Q: The starting design is a 63-residue minibinder, and its target is a sensor of an ECF-type sigma factor from Bacteroidota.

Target: MRKLILLVGMVMFATATFAQSDTDYLEYSRSVLKAEKKAMVSEALMLNDSLGKIFWPLYNEFNEKLYAIESKNYEVILDYAANYEKMTDEKAEELWKAYHAAELERLKLMGTYFNKFKKALSAGTAVKYMQIENKIDVMIDASVALEIPLVEVKK

Starting design: LLEEFLERLAAFFAQFVRDTAGKSGDEVRRLVARLLGQIIRAALDLLRNVFLVASGRPPRPPR

In silico complex, binder last:
């Protein structure tokens, strides 16, 4: 018992050490959102076991790709913040183009997976799921936008 | 609900401004990452209470 507790503690310390070196509150919060979104979707769709076996693998595939695209947008915001006091025309254009490109990827991804969800389940279920995604995206995007100042190019 | 959410965002920003005073670019990146996380958590709380939870009561009781 004591030896098992010590072993588990060492593993938890090692994983905590790696998580602490890569941990920031943003990635933790994204992880919480990911778990809570899955619960919200499950509760809202109320799929039976048969339909769930079809839906959840597609959901996981879609959300892995969505998370990667969202990471690009968060990096744009972080880079904007880091450069705000020394903003140049060149950096401002770079950041807007990166944002614009990531948003195009997101829209294409959503269209592709809407069709996959529709074919696998139904149009109604696919729309309901996309509405949940949109509610989350709009709320976060609006909240972030409220905090981001307009660009001011410095010399 | 909305008023409380906006007050939380304002408080996050005020704390962010205090924390970034005199900080470098790398430190600012870390603090903005924390701010983004706070925004995500606050937005999720609001969504749970207003838009997605079918069975929940309003946070404010009726008069």
């Amino acid at each position: 018992m004591r030896k098992l507790i010590l072993l588990v503690g060492m593993v938890m310390f090692a994983t905590a050490t790696f998580a602490q070196s890569d941990t920031d509150y943003l990635e933790y919060s994204r992880s919480v959102l990911k778990a809570e979104k899955k619960a919200m979707v499950s509760e809202a769709l109320m799929l039976n076991d048969s339909l769930g076996k079809i839906f959840w693998p597609l959901y996981n595939e879609f959300n892995e790709k969505l998370y990667a695209i969202e990471s690009k947008n968060y990096e744009v915001i972080l880079d904007y913040a880091a450069n705000y006091e020394k903003m140049t025309d060149e950096k401002a254009e770079e950041l807007w183009k990166a944002y614009h490109a990531a948003e195009l990827e997101r829209l294409k991804l959503m269209g592709t997976y809407f069709n996959k969800f529709k074919k696998a389940l139904s149009a109604g279920t696919a729309v309901k799921y996309m509405q949940i995604e949109n509610k989350i995206d709009v709320m976060i995007d609006a909240s972030v936008a409220l905090e981001i100042p307009l660009v001011e190019v410095k010399k | 609900l909305l008023e409380e959410f906006l007050e939380r965002l304002a408080a996050f920003f005020a704390q962010f401004v205090r924390d970034t005073a005199g900080k470098s670019g790398d430190e600012v990146r870390r603090l903005v990452a924390r701010l983004l996380g706070q925004i995500i958590r606050a937005a999720l709380d609001l969504l749970r209470n207003v838009f997605l939870v079918a069975s929940g009561r309003p946070p404010r009781p009726p008069r």

How does the binder sit?

A: Every structure and binding outcome here is a computed prediction, with no experimental measurement behind it. The binder's second helix lies across a helical surface, setting Leu36, Ile39, Ile40 and Leu47 against a largely nonpolar stretch that includes target Leu26, Leu33, Met139 and Val144. Binder Arg29 and Arg48 form salt bridges with target Glu75 and Glu36, respectively. The first helix runs alongside, touching target Met139, Ser143 and Glu147.

Q: Take that as the working design, to be replaced whenever a variant beats it. R41V shortens binder Arg41, which rests against target Ser29 and Val32. What is the effect on binding?

A: Neutral, by prediction, so Arg41 stays. Valine only grazes target Tyr25 and Ser29, while binder Arg34 gains a salt bridge to target Asp22. The long, charged side chain at 41 appears dispensable.

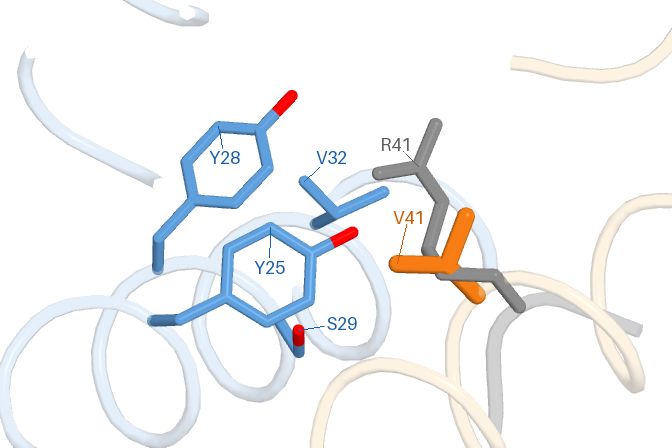
R41V is shown with the old side chain in gray, the new one in orange, and target Tyr25, Tyr28, Ser29 and Val32 in blue. Throughout, dashed lines are the polar contacts of just the one model drawn; the text counts only contacts that most of the models share.

Q: Binder Phe5 leans on target Met139. I claim that the F5N variant binds better than the working design. Agree or disagree?

A: Disagree; it is predicted to be about equal and is not kept. Asparagine makes no lasting contact, and binder Leu9 shifts from target Ser143 to Leu146. The first helix seems able to resettle without the ring.

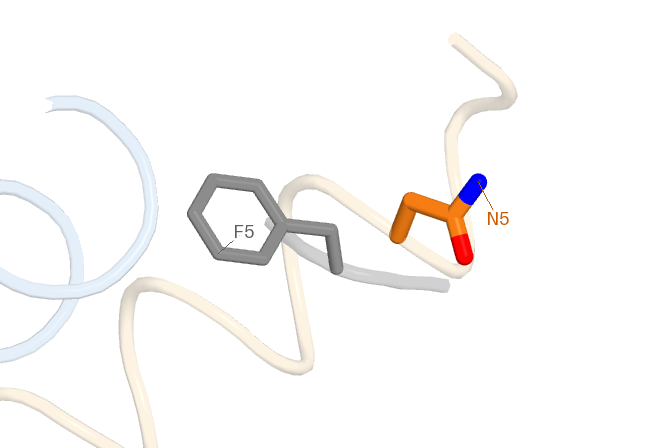
F5N is shown with the old binder laid onto the new pose and no target residue near enough to draw.

Q: Binder Ile40 nestles among target Ser29, Leu33 and Tyr74. Would I40D compromise the binder's hold?

A: Yes, predicted binding is worse, so Ile40 remains. The variant cannot be placed reliably, leaving its contacts unknown. Burying a charge in this mostly nonpolar spot is probably costly.

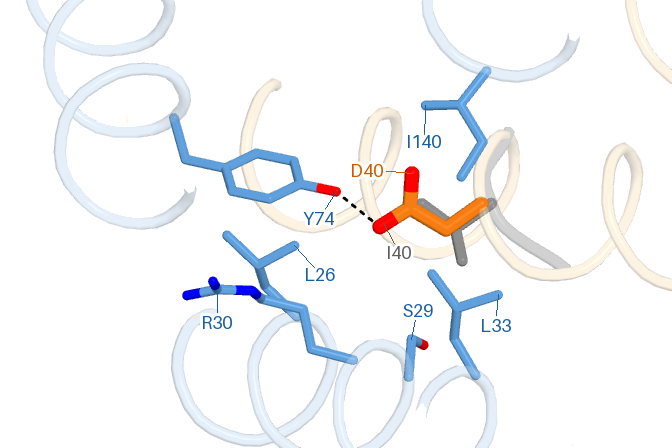
I40D is shown among target Leu26, Ser29, Leu33 and Tyr74.

Q: Besides pairing with target Glu75, binder Arg29 lies against target Leu78 and Ala82. Suppose R29F were present. Would this be a poorer binder?

A: Yes, a far poorer one in the predictions, and it is set aside. No dependable bound arrangement emerges. Phenylalanine offers nonpolar surface but cannot form the salt bridge, and its rigid ring may fit badly.

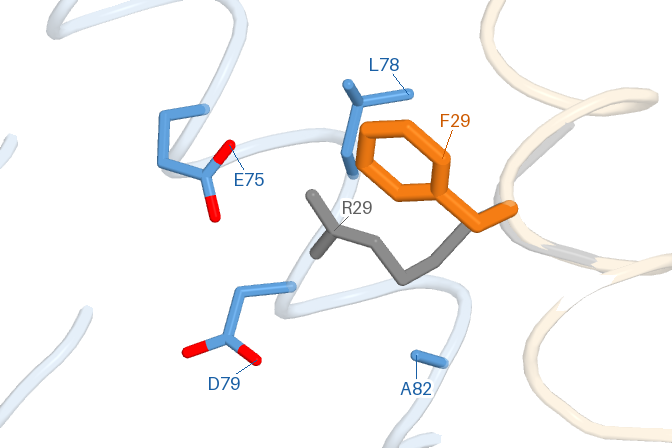
R29F is laid onto the earlier design's pose beside target Glu75, Leu78, Asp79 and Ala82.

Q: Binder Leu44 touches target Val32, Leu33 and Glu36. Would swapping the working design for the L44T variant improve it?

A: Yes, a predicted improvement, and L44T is carried forward. Threonine keeps target Leu33 and Glu36 but leaves Val32, while binder Leu47 reaches target Met40 and binder Phe51 reaches target Ile132. A smaller, partly polar side chain may suit the neighboring glutamate and let the helix settle.

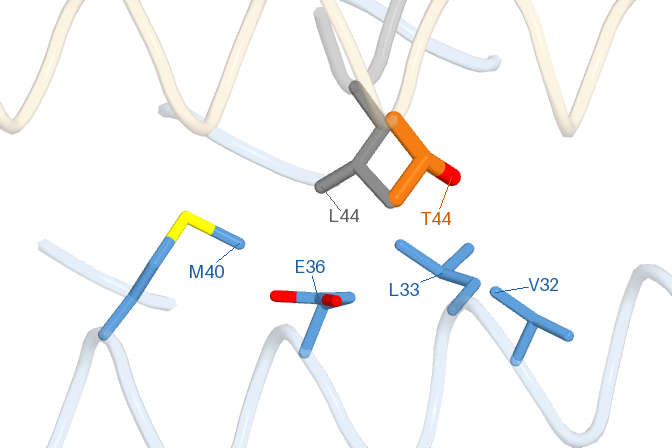
L44T is shown with target Val32, Leu33, Glu36 and Met40.

Q: Binder Ser55 has no consistent contact with the target. What does S55Q do to binding?

A: Positive, as modelled, so it joins the working design. Glutamine just brushes target Glu43, but binder Arg48 now pairs with that glutamate, and binder Phe51 trades target Ile132 for Glu43 and Ala44. The benefit may come through these neighbors.

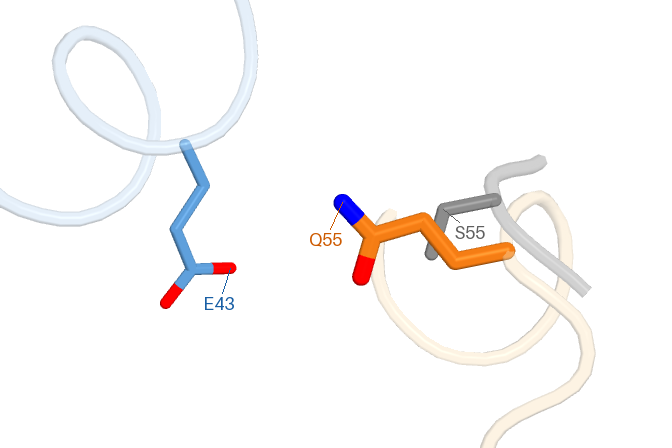
S55Q is shown beside target Glu43.

Q: Binder Ile40 now touches target Arg30 as well as Ser29, Leu33 and Tyr74. My claim is that I40T makes a better binder. Do you agree?

A: No, it is predicted to bind far worse, and isoleucine stays. The variant has no trustworthy placement. Threonine is branched like isoleucine, but smaller and polar. Together with I40D, this suggests that the site needs nonpolar bulk, and that avoiding a charge is not enough.

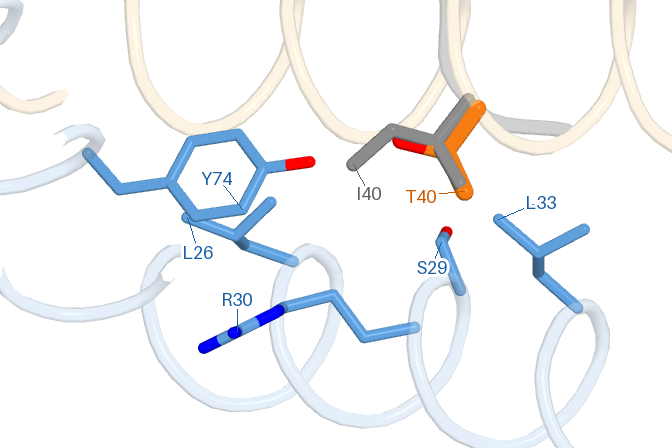
I40T is shown among target Leu26, Ser29, Arg30, Leu33 and Tyr74.

Q: Binder Val32 sits against target Leu78 and Ala81. Is V32A likely to loosen the hold?

A: Unlikely; the hold is expected to tighten, and the edit is kept. Alanine only skims those residues, while binder Ala33 gains contact with target Leu78. Less bulk may let the helix sit closer, apparently outweighing the loss of binder Arg48's salt bridges.

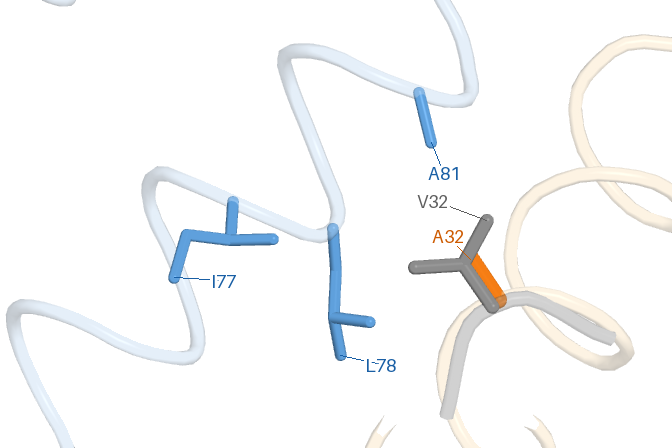
V32A is shown with target Ile77, Leu78 and Ala81.

Q: Binder Phe13 lightly touches target Glu147, and binder Leu35 has no regular partner on the target. With F13R and L35Y together, would the binder be poorer?

A: No, it is predicted to be better, and both edits go forward. Arg13 forms a salt bridge with target Glu147, while Tyr35 lies against that glutamate and hydrogen bonds to it. Giving the acid polar partners plausibly helps, though neither edit can be credited alone.

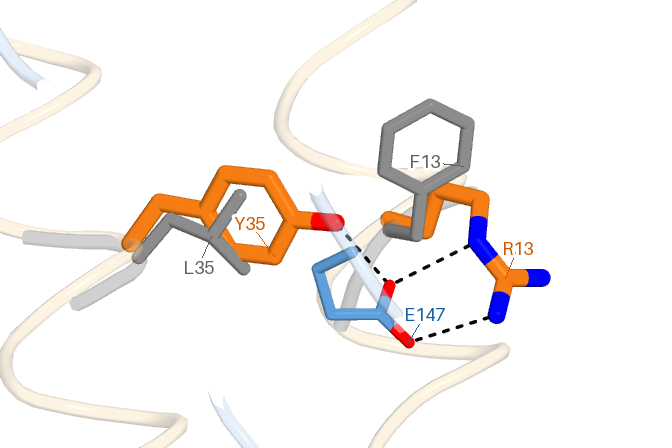
F13R and L35Y are shown with target Glu147.

Q: Binder Leu9 now also rests on target Glu147. Would switching to the L9P variant be an improvement?

A: No, a large predicted setback, so Leu9 stays. Proline still touches target Glu147, but the salt bridge from binder Arg13 and the hydrogen bond from binder Tyr35 disappear. Lacking a backbone amide hydrogen, proline probably distorts the first helix and displaces those partners.

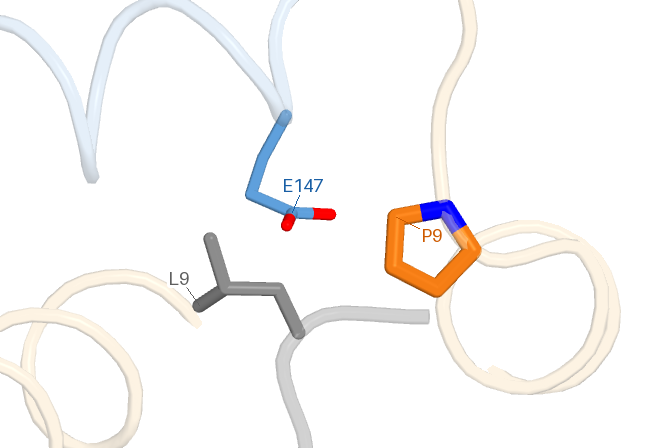
L9P is shown near target Glu147, with the old binder laid onto the new pose.

Q: Binder Arg41 meets target Ser29 and Val32, and binder Leu47 meets target Met40, Ile136 and Met139. What is the effect of R41I with L47V?

A: Positive, by prediction, and both enter the working design. Each new residue keeps the old contacts, and binder Val47 and Ala43 now also reach target Ile140. Compact branched side chains may seat the helix more snugly, but the contributions are not separated.

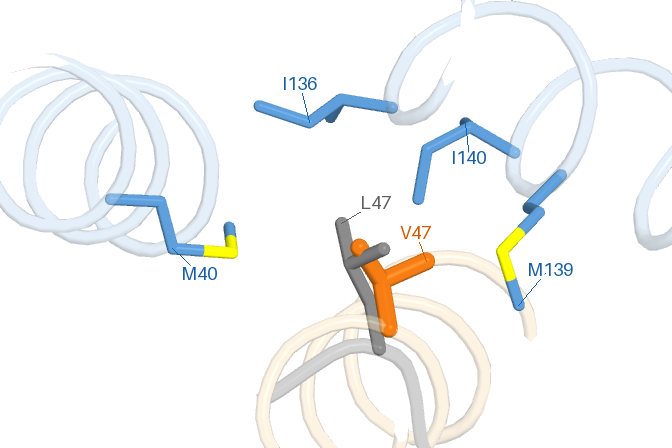
L47V is shown with target Met40, Ile136, Met139 and Ile140.

Q: Binder Phe5 now lies on target Ser143, while binder Ala32 skims target Leu78 and Ala81. Claim: F5V with A32Y beats the working design. Agree or disagree?

A: Disagree; computed binding is far worse, and neither is kept. Val5 loses touch with the target. Tyr32 contacts target Ile77, Leu78 and Ala81 and hydrogen bonds to the backbone of Glu147, yet binder Leu9, Val28 and Ala33 lose contacts. The ring may wedge the surfaces apart, which would fit the gain from V32A, although F5V could share the blame.

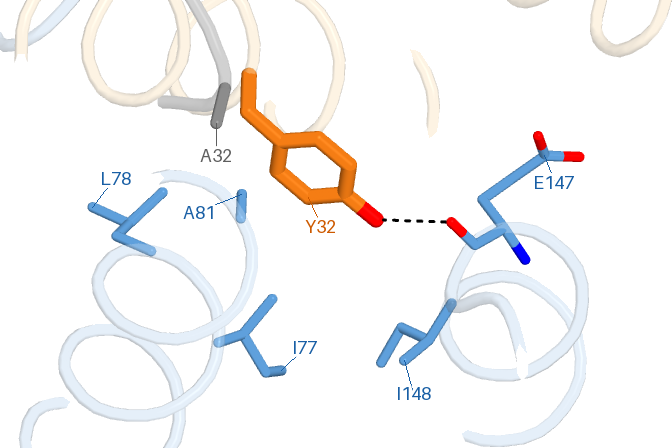
A32Y is shown with target Ile77, Leu78, Ala81, Glu147 and Ile148.

Q: Binder Arg29 now pairs with target Glu75 and Asp79. Binder Arg34 pairs with target Asp22 and leans on Tyr25. Would R29D with R34V compromise the hold?

A: Yes, severely, according to the prediction, so both arginines stay. No reliable pose is available to inspect. The edits remove positive charges facing target acids, and Asp29 probably adds repulsion. That fits the R29F result, but the share due to R34V is unknown.

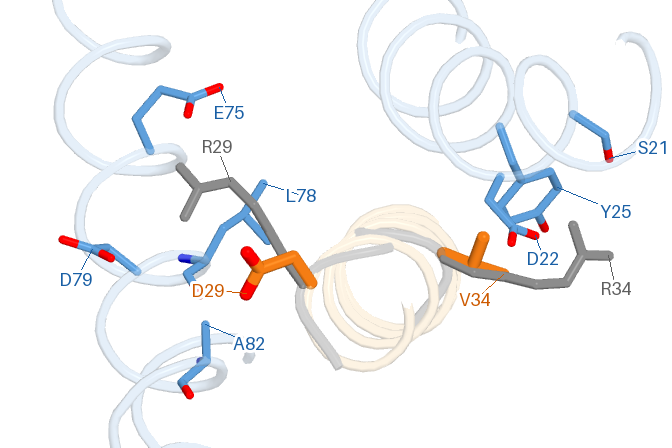
R29D and R34V are laid onto the earlier design's pose near target Asp22, Tyr25, Glu75 and Asp79.

Q: Binder Ile41 touches target Ser29 and Val32. Suppose the design carried I41F. Would it bind more poorly?

A: No, it is modelled as about as good as before, and Ile41 stays. The ring adds target Tyr28, while binder Ala43 loses target Ile140. There seems to be room for bulk here without any net reward.

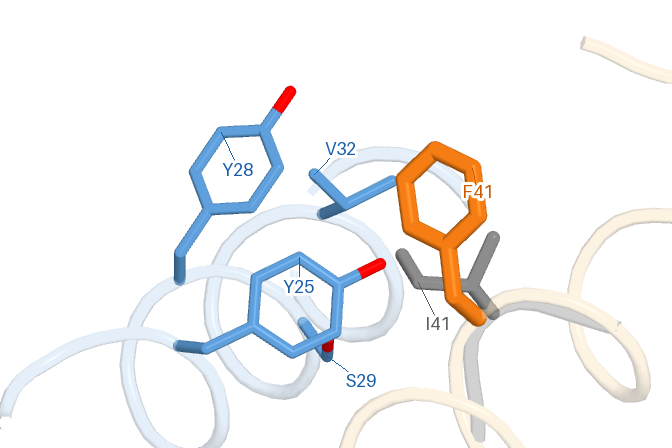
I41F is shown with target Tyr25, Tyr28, Ser29 and Val32.

Q: In the working design, binder Arg48 again forms salt bridges with target Glu36 and Glu43, and it touches Met40. Would moving to R48L improve matters?

A: No, the prediction is a lateral change, so Arg48 remains. Leucine keeps only the contact with target Met40. Those salt bridges apparently add little, perhaps because water competes for the charges.

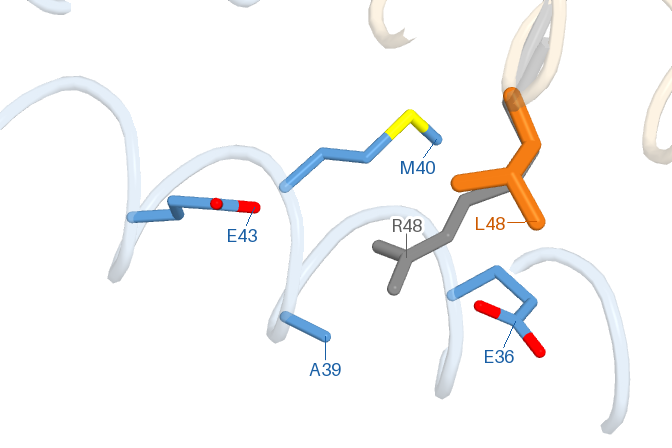
R48L is shown with target Glu36, Ala39, Met40 and Glu43.

Q: I41V trims binder Ile41 where it meets target Ser29 and Val32. What is the effect?

A: Neutral, as computed, leaving the working design unchanged. Valine keeps target Ser29 and lets go of Val32. Along with R41V and I41F, this points to a tolerant position.

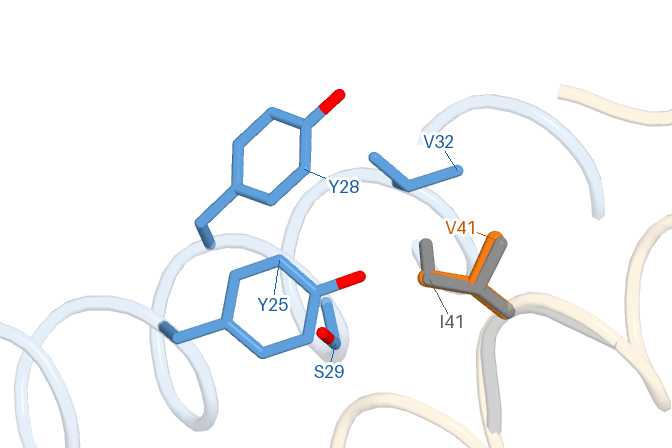
I41V is shown with target Tyr25, Tyr28, Ser29 and Val32.

Q: Binder Arg34 engages target Asp22 and Tyr25, and the backbone of binder Gly37 hydrogen bonds to target Ser29. I claim that R34Q with G37L binds better. Do you agree?

A: No, it is predicted to bind worse and is not adopted. Gln34 keeps target Tyr25 but loses the salt bridge. Leu37 touches target Tyr25 and Ser29 without the hydrogen bond, and binder Ile40 and Ile41 lose contact with that serine. Crowding at 37, the missing charge at 34, or both may be responsible.

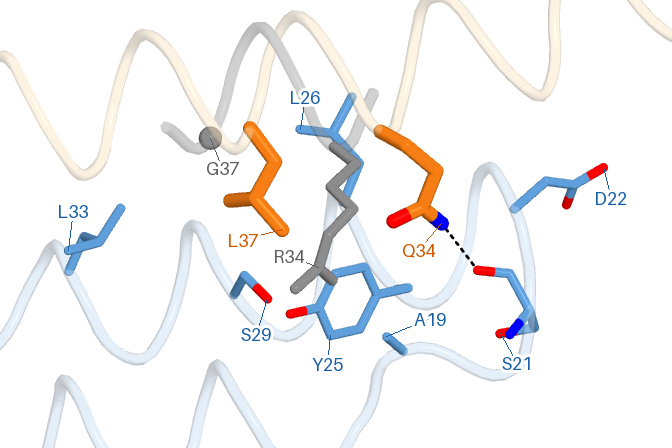
R34Q and G37L are shown with target Asp22, Tyr25, Leu26 and Ser29.

Q: Which design ranks best overall?

A: The working design carrying F13R, V32A, L35Y, R41I, L44T, L47V and S55Q. It is predicted to bind far better than the start, and its interface is modelled with confidence.

Its sequence is: LLEEFLERLAAFRAQFVRDTAGKSGDEVRRLAARYLGQIIIAATDLVRNVFLVAQGRPPRPPR

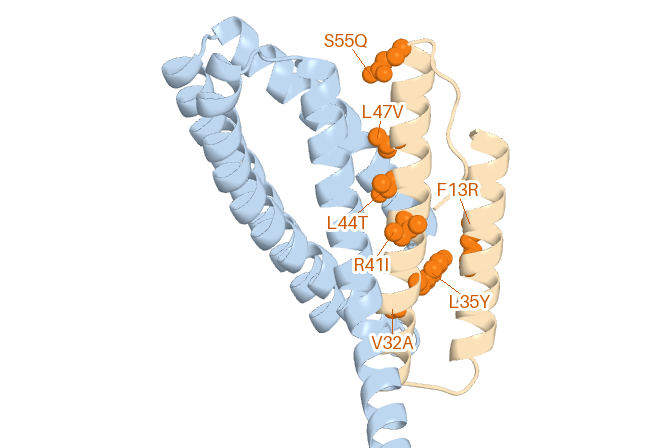
The whole final complex is shown with the target in pale blue, the binder in pale orange, and side chains that differ from the start as orange spheres.

Q: What does this target want from a binder?

A: The predictions favor a closely seated helix with a nonpolar center. Binder Ile40 needs its hydrophobic bulk against target Leu33 and Tyr74. Binder Leu36, Ile39 and Val47 extend that surface, though no variant changes the first two. Around the center, the favored design gives target acids partners: binder Arg29 for target Glu75 and Asp79, binder Arg13 and Tyr35 together for target Glu147, and, less certainly, binder Arg34 for target Asp22.

Elsewhere on the binder, the predictions prefer a small alanine at 32, threonine over leucine at 44, and glutamine over serine at 55. Positions 41 and 48 tolerate change, as does 5 in the starting design. They disfavor aspartate or threonine at 40, losing the arginine at 29, and proline within the first helix. On the weaker evidence of paired edits, bulky side chains at 32 and 37 are also best avoided.